# Mutations at the interface between a nanobody and Penicillium RNase III

Target, RNase III from Penicillium (possibly a single domain): MSYPPGEEIPYTFEDESLRDEALEAASAFSKPEGNKRLALIGDAVLRLILYMHGYVRGWSTEQMSDLQSKIVGTNVNLVLVGFHRGLDRVIRPNPAQNYVQERLMATTMEAIIGAVYLDSGEDIVVTRQFIVDLGLLPDLPE

Starting nanobody (VHH): DVQLQASGGGSVQAGGSLRLSCVASQNIDDFFFLGWYRQVPGSQRERVALIHKEVTLYAGSVEGRFTISRDNAKNSIYLQMNNLKPEDSAVYYCRAADHDEYWGQGTQVTVSS

Predicted complex (target, then binder):
């Protein structure tokens, strides 16, 4: 059930600095924003991908909003998938914390999506496939 | 303020079993995440098991040997630890989280070879 070390992120970065930034918690001393800027990008990209899924299938706005709530809205799904991938092994938490808390996991999941989007050259198709490979999107109904 | 009281630790031989219990001072349905962590002196605290509703996740090193469960009527979570190994020796902490997080005070597990 758990993924082996080195398989936490099913994407090979061209720019490793994006990967490093995505995995860094905010810290008052060295990284005041950490991965939060990438997380803003990733949140937007993930929501766009989910809305486009429903739009091309003719879903109502209620159906489209329900999918958003399930995948993103409570952070619970992001956290469970992130721990399942073993991302807590590679995240660099705030030194004062000594563990990866749920809020940091959710933010980091969005930051990694943002980093893949930027690293791929803002390629929504590549990013959607990454989100699928990550295990974040369940089998979506037609 | 939420209080978590962990118990059930002890000394066992390798291959043995222990069951940890953690009792919360309020309804455990109030929390998004319930779990067990462990720590060896000088190391980071390690996630052992996590539960949300019926979904359970385990660290790779304990998968297949440990089982997390909950009993809402007793406001309790449990960790059944089977086929224990010396590397499982640690202080085990239960944790409950919603917007805030709460920790038990820990219970020592010692596994001798």
């Amino acid at each position: 059930m758990s993924y082996p070390p080195g398989e936490e992120i099913p994407y090979t970065f061209e720019d490793e600095s994006l990967r490093d930034e995505a995995l860094e918690a905010a810290s008052a001393f060295s990284k005041p924003e950490g991965n939060k800027r990438l997380a803003l990008i990733g949140d937007a990209v993930l929501r766009l991908i989910l809305y486009m899924h429903g739009y091309v299938r003719g879903w109502s706005t209620e159906q489209m909003s329900d999918l958003q709530s399930k995948i993103v809205g409570t952070n619970v799904n992001l956290v469970l998938v992130g721990f399942h991938r073993g991302l807590d092994r590679v995240i660099r938490p705030n030194p004062a914390q000594n563990y990866v808390q749920e809020r940091l996991m959710a933010t980091t999941m969005e930051a990694i999506i943002g980093a893949v989007y930027l690293d791929s050259g803002e390629d929504i198709v590549v990013t959607r496939q990454f989100i699928v490979d990550l295990g974040l999107l369940p089998d979506l109904p037609e | 303020d939420v209080q978590l009281q962990a118990s059930g630790g002890g000394s066992v031989q390798a291959g043995g079993s222990l069951r940890l219990s953690c009792v919360a001072s309020q309804n455990i349905d109030d929390f998004f995440f319930l779990g067990w962590y462990r720590q060896v002196p000088g190391s980071q605290r390690e996630r052992v098991a996590l539960i949300h509703k019926e979904v359970t996740l385990y660290a790779g090193s304990v998968e297949g040997r440990f089982t997390i469960s909950r009993d809402n009527a007793k406001n309790s979570i449990y960790l059944q630890m089977n086929n224990l190994k010396p590397e499982d020796s640690a202080v085990y902490y239960c944790r409950a989280a919603d917007h805030d997080e709460y920790w038990g005070q820990g219970t020592q597990v010692t596994v001798s070879s």

All structures and binding outcomes described here were predicted by computation, and none was measured experimentally. Residues are numbered sequentially along each chain, without an antibody numbering scheme.

The site included a largely hydrophobic helical face, formed by target Val76, Val79, Leu80, Phe83 and His84, which the nanobody covered with Phe33 of CDR1 and Leu50, His52 and Leu57 of CDR2. A more polar region, running from target Asn98 to Glu102, met Arg95 and Glu101 of CDR3 and several framework residues. The framework also reached target Phe83, Asp88 and the N terminus.

Each design was made from, and compared with, the best one so far, called the working design. All mutations were in the nanobody.

## CDR1 and CDR2 on the helical face

Design 1 combined Phe33 to Ile with Glu54 to Asp. Phe33 lay against target Val76, Val79, Leu80 and Glu102, while Glu54 had no steady partner. Predicted binding was weaker, and the starting sequence remained the working design. The variant could not be placed reliably on the target, so contacts did not reveal which mutation was responsible.

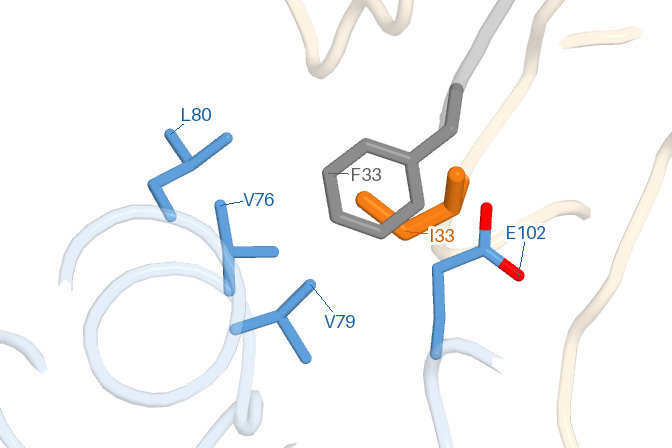
Phe33 to Ile beside target Val76, Val79, Leu80 and Glu102, with the old side chain in gray, the new one in orange and target residues in blue. Each close-up shows one of several predicted models, with close polar atoms joined by dashes; the text follows the consensus of the predictions, so the two can differ.

Design 2 paired Phe33 to Ile, on the same hydrophobic patch, with Val55 to Lys, where the valine only grazed target Leu80. It also ranked lower and was set aside. Its binding geometry was uncertain, but a charge near the nonpolar helical face may have contributed.

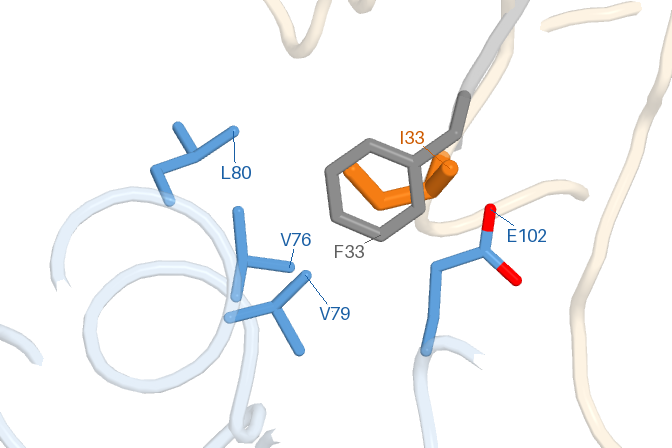
Phe33 to Ile among target Val76, Val79, Leu80 and Glu102.

Design 3 changed Leu50 to Gly and Arg95 to Lys. Leu50 rested on target Phe83, and Arg95 formed a salt bridge with target Glu102. The design scored below the working design, which was retained. No dependable pose emerged. Since lysine preserves the charge whereas glycine removes the side chain entirely, lost packing at position 50 seemed the likelier cause.

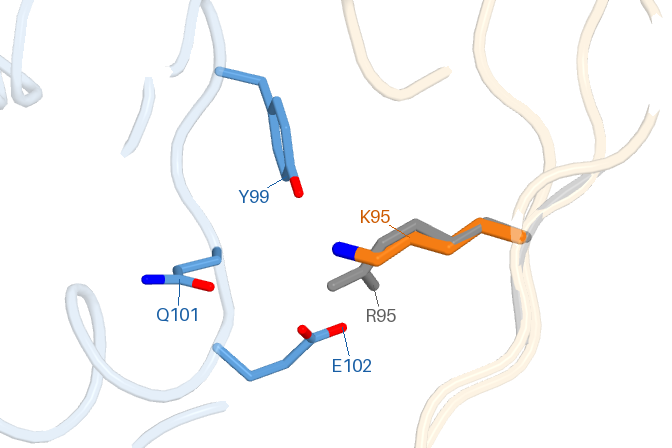
Arg95 to Lys, laid onto the earlier design's pose, near target Tyr99, Gln101 and Glu102.

Design 4 carried Phe33 to Val, Leu50 to Gln, Leu57 to Ile and Glu101 to Lys. Phe33 and Leu50 sat on the helical face, Leu57 touched target Leu80, Phe83 and His84, and Glu101 packed against and hydrogen-bonded to target Tyr99. The modelled interaction got weaker, and none of the mutations was kept. With the pose unresolved, reduced hydrophobic packing and the charge reversal were both plausible explanations.

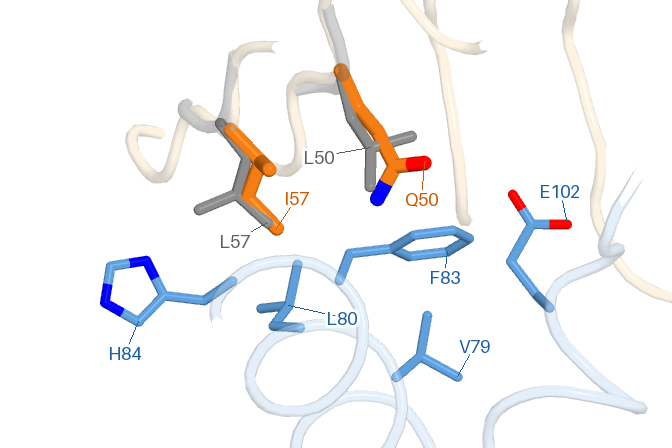
Leu57 to Ile and Leu50 to Gln, laid onto the earlier design's pose, with target Val79, Leu80, Phe83, His84 and Glu102.

## Around target Thr74 and Glu102

Design 5 introduced Phe32 to Arg and Ala97 to Ser. Phe32 made no lasting contact, and Ala97 only brushed target Glu102. Predicted binding was stronger, and this became the working design. Arg32 hydrogen-bonded to the backbone of target Thr74 and Ser97 to target Glu102, although nanobody Glu101 lost its packing on target Tyr99. Placing hydrogen-bond donors beside available acceptors probably helped, but neither mutation could be credited alone.

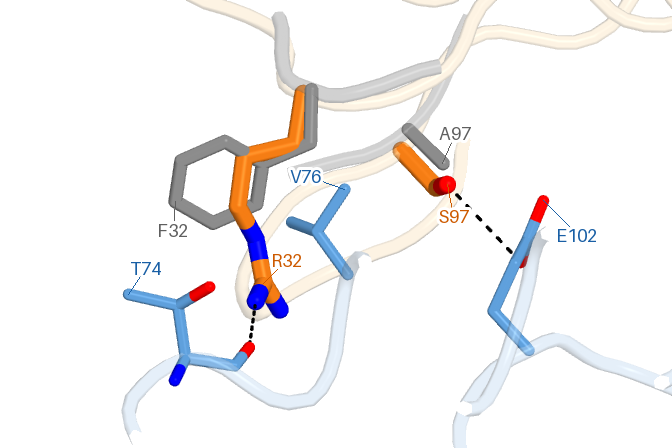
Phe32 to Arg and Ala97 to Ser with target Thr74, Val76 and Glu102.

## CDR2 over target Leu80 and Phe83

Design 6 comprised Arg32 to Ile, Leu50 to Phe, Val55 to Tyr and Glu101 to Asn. The original residues contacted target Thr74, Phe83, Leu80 and Tyr99, respectively. It ranked far lower and was discarded. No clear binding mode was found. Isoleucine cannot form the arginine's hydrogen bond, and the added aromatic rings may have crowded the helix.

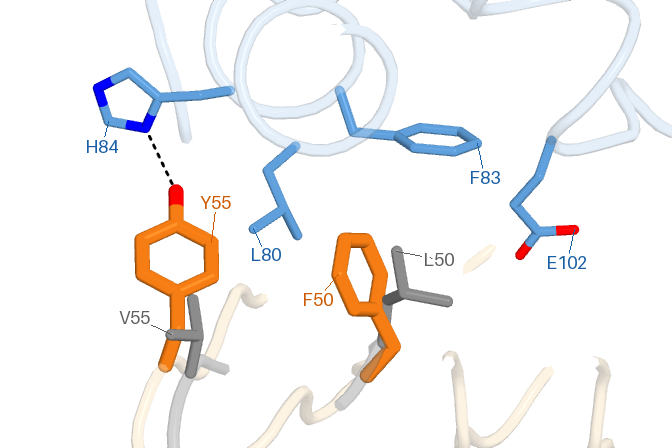
Leu50 to Phe and Val55 to Tyr with target Leu80, Phe83, His84 and Glu102.

Design 7 changed only Leu57 to Pro, at a position then touching target Leu80 and Phe83. The modelled interaction got much stronger, and Pro57 entered the working design. Proline kept the same partners, while nanobody Tyr37 gained a hydrogen bond to the backbone of target Val100 and nanobody Gln44 reached target Pro93. Local contacts did not explain so large a gain. The proline ring, which restricts the backbone, may have favored a better-seated conformation.

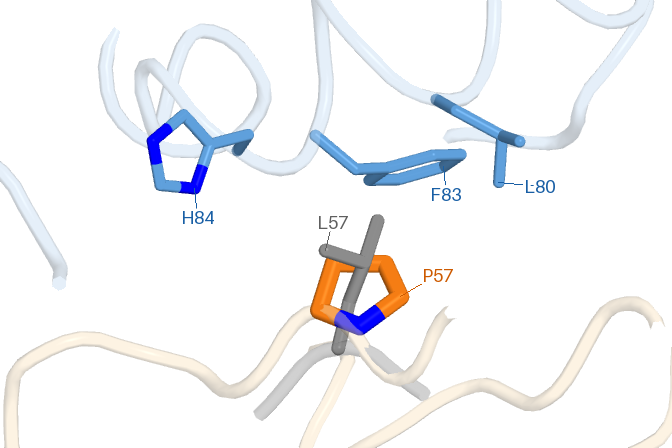
Leu57 to Pro beside target Leu80, Phe83 and His84.

Design 8 changed only Leu50 to His, where the leucine lay against target Phe83. It scored far below the working design, so Leu50 stayed. The new contacts could not be established, but a polar, rigid imidazole was probably a poor substitute for an aliphatic side chain fitted against that ring.

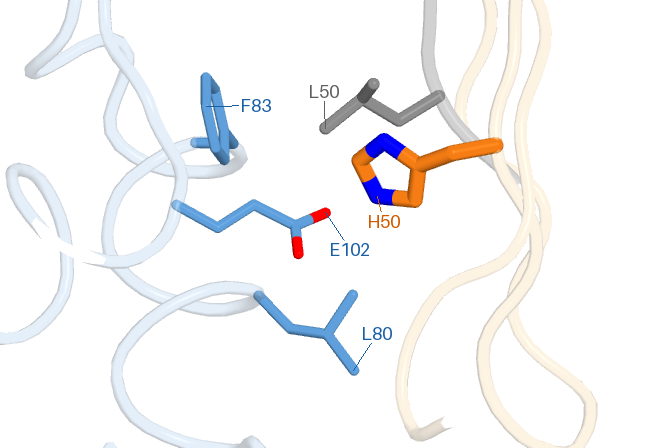
Leu50 to His beside target Leu80, Phe83 and Glu102.

Design 9 combined Phe33 to Val with Pro57 to Ile. Phe33 now touched target Val76, Val79 and Glu102, and Pro57 covered target Leu80 and Phe83. Predicted binding was much weaker, and both mutations were dropped. The complex had no well-defined arrangement. Giving up the proline was a likely cost, and valine may have been too short for its patch.

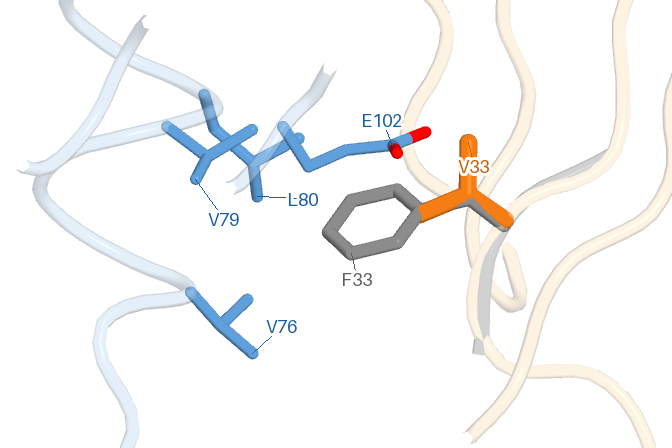
Phe33 to Val, laid onto the earlier design's pose, with target Val76, Val79, Leu80 and Glu102.

## CDR3 at target Tyr99 and Glu102

Design 10 carried Pro57 to Ala, Arg95 to Tyr, Ser97 to Gly and Glu101 to Asp. Pro57 sat on the helix, Arg95 and Ser97 engaged target Glu102, and Glu101 hydrogen-bonded to target Tyr99. The design ranked far lower and was not kept. Its pose was unreliable, perhaps because both the charge and the hydroxyl facing target Glu102 had been removed along with the proline.

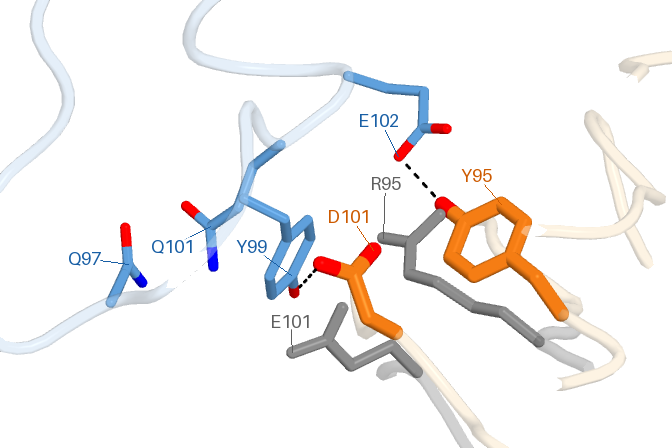
Glu101 to Asp and Arg95 to Tyr with target Gln97, Tyr99, Gln101 and Glu102.

Design 11 changed Arg95 to Phe and Glu101 to Leu, at the salt bridge to target Glu102 and the hydrogen bond to target Tyr99. The modelled interaction got much weaker, leaving the working design unchanged. Although no contacts could be assigned, these hydrophobic side chains would presumably have left the target's polar groups without partners.

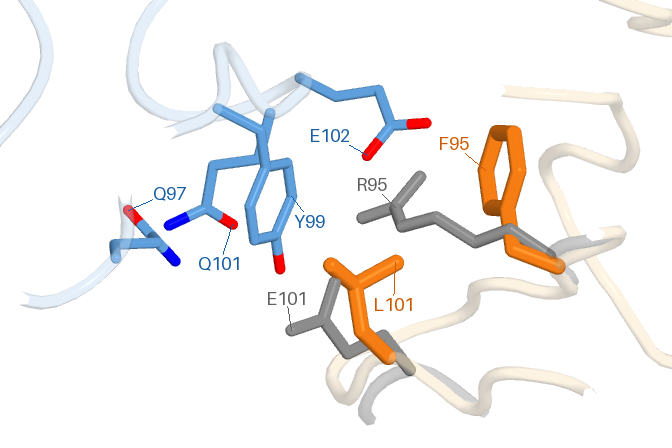
Glu101 to Leu and Arg95 to Phe, laid onto the earlier design's pose, with target Gln97, Tyr99, Gln101 and Glu102.

## The target surface from Thr74 to Phe83

Design 12 comprised Arg32 to Phe, Phe33 to Leu, Glu54 to Asp and Val55 to Lys. Arg32 bonded to target Thr74, Phe33 covered target Val76, Val79 and Glu102, Glu54 had no regular contact, and Val55 touched target Leu80. Predicted binding was far weaker, and nothing was carried forward. The nanobody's placement was uncertain. Losing the Arg32 hydrogen bond or putting a charge against target Leu80 could each have contributed.

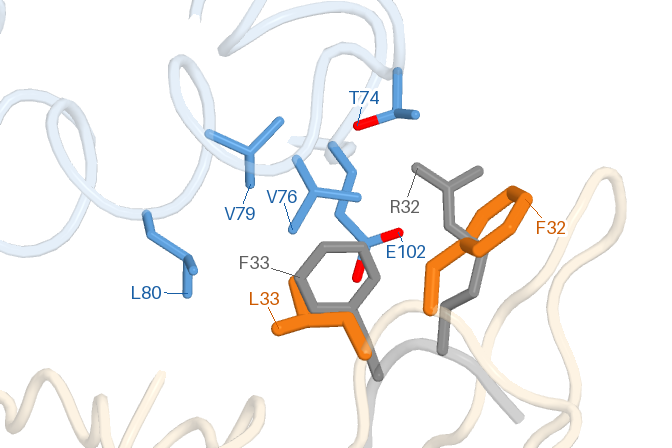
Phe33 to Leu and Arg32 to Phe with target Thr74, Val76, Val79, Leu80 and Glu102.

Design 13 paired Leu50 to Ile with His52 to Thr. Leu50 contacted target Phe83, and His52 lay across target Val76 and Leu80. The pair scored far below the working design and was rejected. No trustworthy pose was obtained. Both replacements branch close to the backbone and may have fitted the helix poorly, even though isoleucine is about as hydrophobic as leucine.

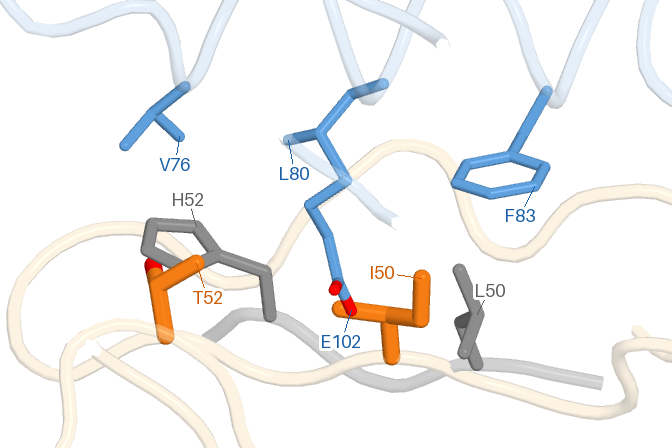
His52 to Thr and Leu50 to Ile with target Val76, Leu80, Phe83 and Glu102.

## CDR3 and the neighboring loops

Design 14 changed only Glu101 to Pro, replacing a hydrogen-bond partner of target Tyr99. It ranked lower, and the glutamate was retained. Proline made only marginal contact with that tyrosine, which nanobody Arg95 now packed against and hydrogen-bonded to. Nanobody Tyr37 also lost its bond to the backbone of target Val100. The arginine's new contacts apparently did not make up for the losses.

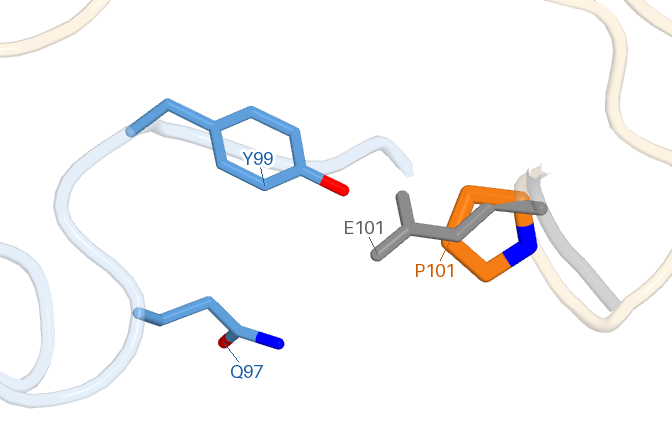
Glu101 to Pro near target Gln97 and Tyr99.

Design 15 carried Arg32 to Gly, Leu50 to Phe, Val55 to Ala and Arg95 to Asn, at positions contacting target Thr74, Phe83, Leu80 and Glu102, respectively. The modelled interaction got far weaker, and the working design stood. The interface could not be resolved, but altered packing on the helix and the missing charge at position 95 were reasonable suspects.

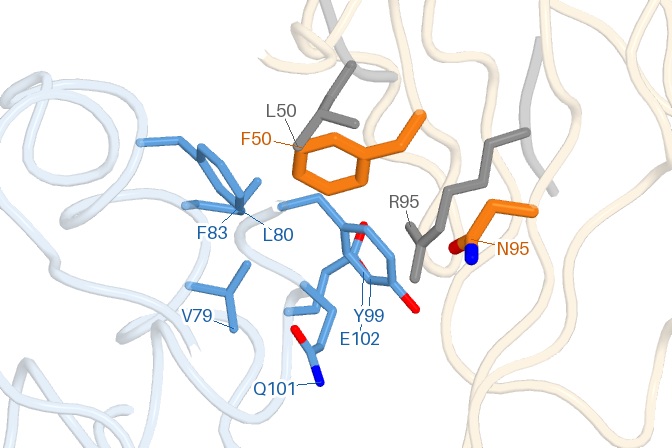
Leu50 to Phe and Arg95 to Asn with target Val79, Leu80, Phe83, Tyr99, Gln101 and Glu102.

Design 16 combined Arg32 to Gly with Arg95 to Lys. The former arginine bonded to the backbone of target Thr74, and the latter paired with target Glu102. This design scored above the working design and replaced it. Gly32 had no steady contact, while Lys95 kept the salt bridge and added packing and a hydrogen bond with target Tyr99. Nanobody Phe33 regained target Leu80 and nanobody Glu101 again lay against target Tyr99, though the bond from nanobody Tyr37 to target Val100 was lost. Lysine may have fitted this polar region better, but its effect was not isolated.

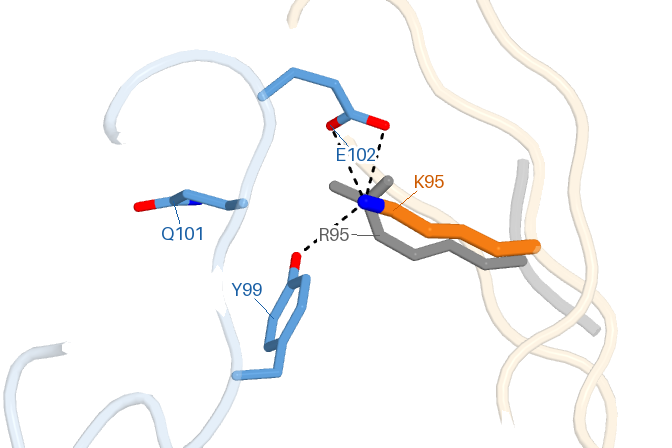
Arg95 to Lys with target Tyr99, Gln101 and Glu102.

Design 17 comprised Pro57 to Ala, Lys95 to Arg, His99 to Tyr and Glu101 to Asp. Pro57 touched target Leu80 and Phe83, Lys95 engaged target Tyr99 and Glu102, His99 had no stable partner, and Glu101 hydrogen-bonded to target Tyr99 and Gln101. It ranked much lower and was set aside. Its contacts were indeterminate. Removing the proline probably mattered, and the shorter aspartate may have fallen short of the glutamate's partners.

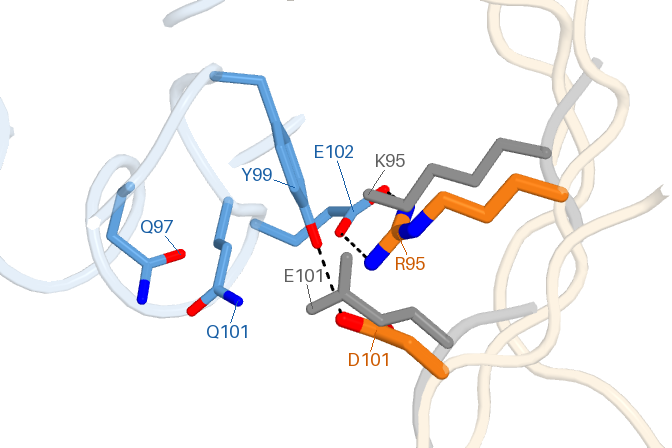
Glu101 to Asp and Lys95 to Arg with target Gln97, Tyr99, Gln101 and Glu102.

Design 18 carried Ile28 to Leu, Gly32 to Arg, Phe33 to Ile and His99 to Gln. Of the original residues, only Phe33 made steady contact, with target Val76, Val79, Leu80 and Glu102. Predicted binding was stronger, and all four mutations were kept. Arg32 restored the bond to the backbone of target Thr74 and also lay on target Val76. Ile33 retained the phenylalanine's partners except target Leu80, while Leu28 and Gln99 had no consistent contact.

Elsewhere, nanobody Pro57 reached target His84, and nanobody Glu101 packed against target Glu102 and bonded to its backbone, despite their like charges. Target Tyr99 lost its packing with nanobody Tyr37 and its hydrogen bond with nanobody Lys95. No single mutation could be credited. Because Ile33 had also appeared in lower-ranking designs, its effect probably depended on the surrounding sequence.

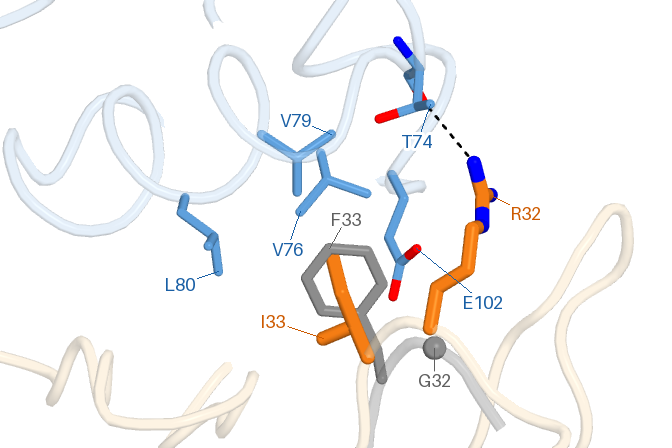
Phe33 to Ile and Gly32 to Arg with target Thr74, Val76, Val79, Leu80 and Glu102.

## The whole interface

Design 18 was the best overall, ranking far higher than the starting nanobody, and its interface was predicted with confidence. It differed from the start by Ile28 to Leu, Phe32 to Arg, Phe33 to Ile, Leu57 to Pro, Arg95 to Lys, Ala97 to Ser and His99 to Gln.

Final nanobody: DVQLQASGGGSVQAGGSLRLSCVASQNLDDFRILGWYRQVPGSQRERVALIHKEVTPYAGSVEGRFTISRDNAKNSIYLQMNNLKPEDSAVYYCKASDQDEYWGQGTQVTVSS

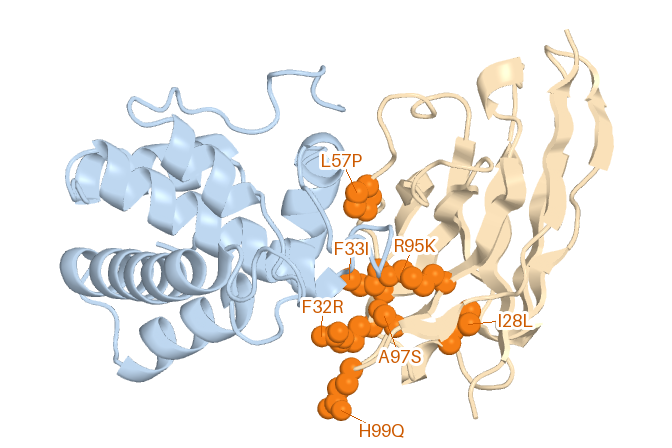
The whole final complex, with the target in pale blue, the nanobody in pale orange and the side chains that differ from the start as orange spheres.

On the target's helical face, the predictions favored close, mostly nonpolar packing from nanobody Phe33 or Ile33, Leu50, His52, Val55 and Pro57. The proline was the only mutation to improve predicted binding when tested alone. Beside this face, nanobody Arg32 supplied a hydrogen bond to target Thr74, although one improved design had glycine there.

In the polar region, the predictions favored a positive charge at nanobody position 95 and a small hydrogen-bond donor at 97, both facing target Glu102, with nanobody Glu101 beside target Tyr99. The framework completed the interface, placing Gln44 and Arg45 at target Asn98, Arg47 at target Phe83 and Asp88, Glu63 at the target's N terminus and Trp103 at target Tyr99. These framework positions were never varied.

The predictions disfavored every design that replaced nanobody Leu50, Val55, Pro57 or Glu101, or that removed the charge at position 95. Among these, only Leu50 to His and Glu101 to Pro were tested singly, which made them the clearest mutations to avoid.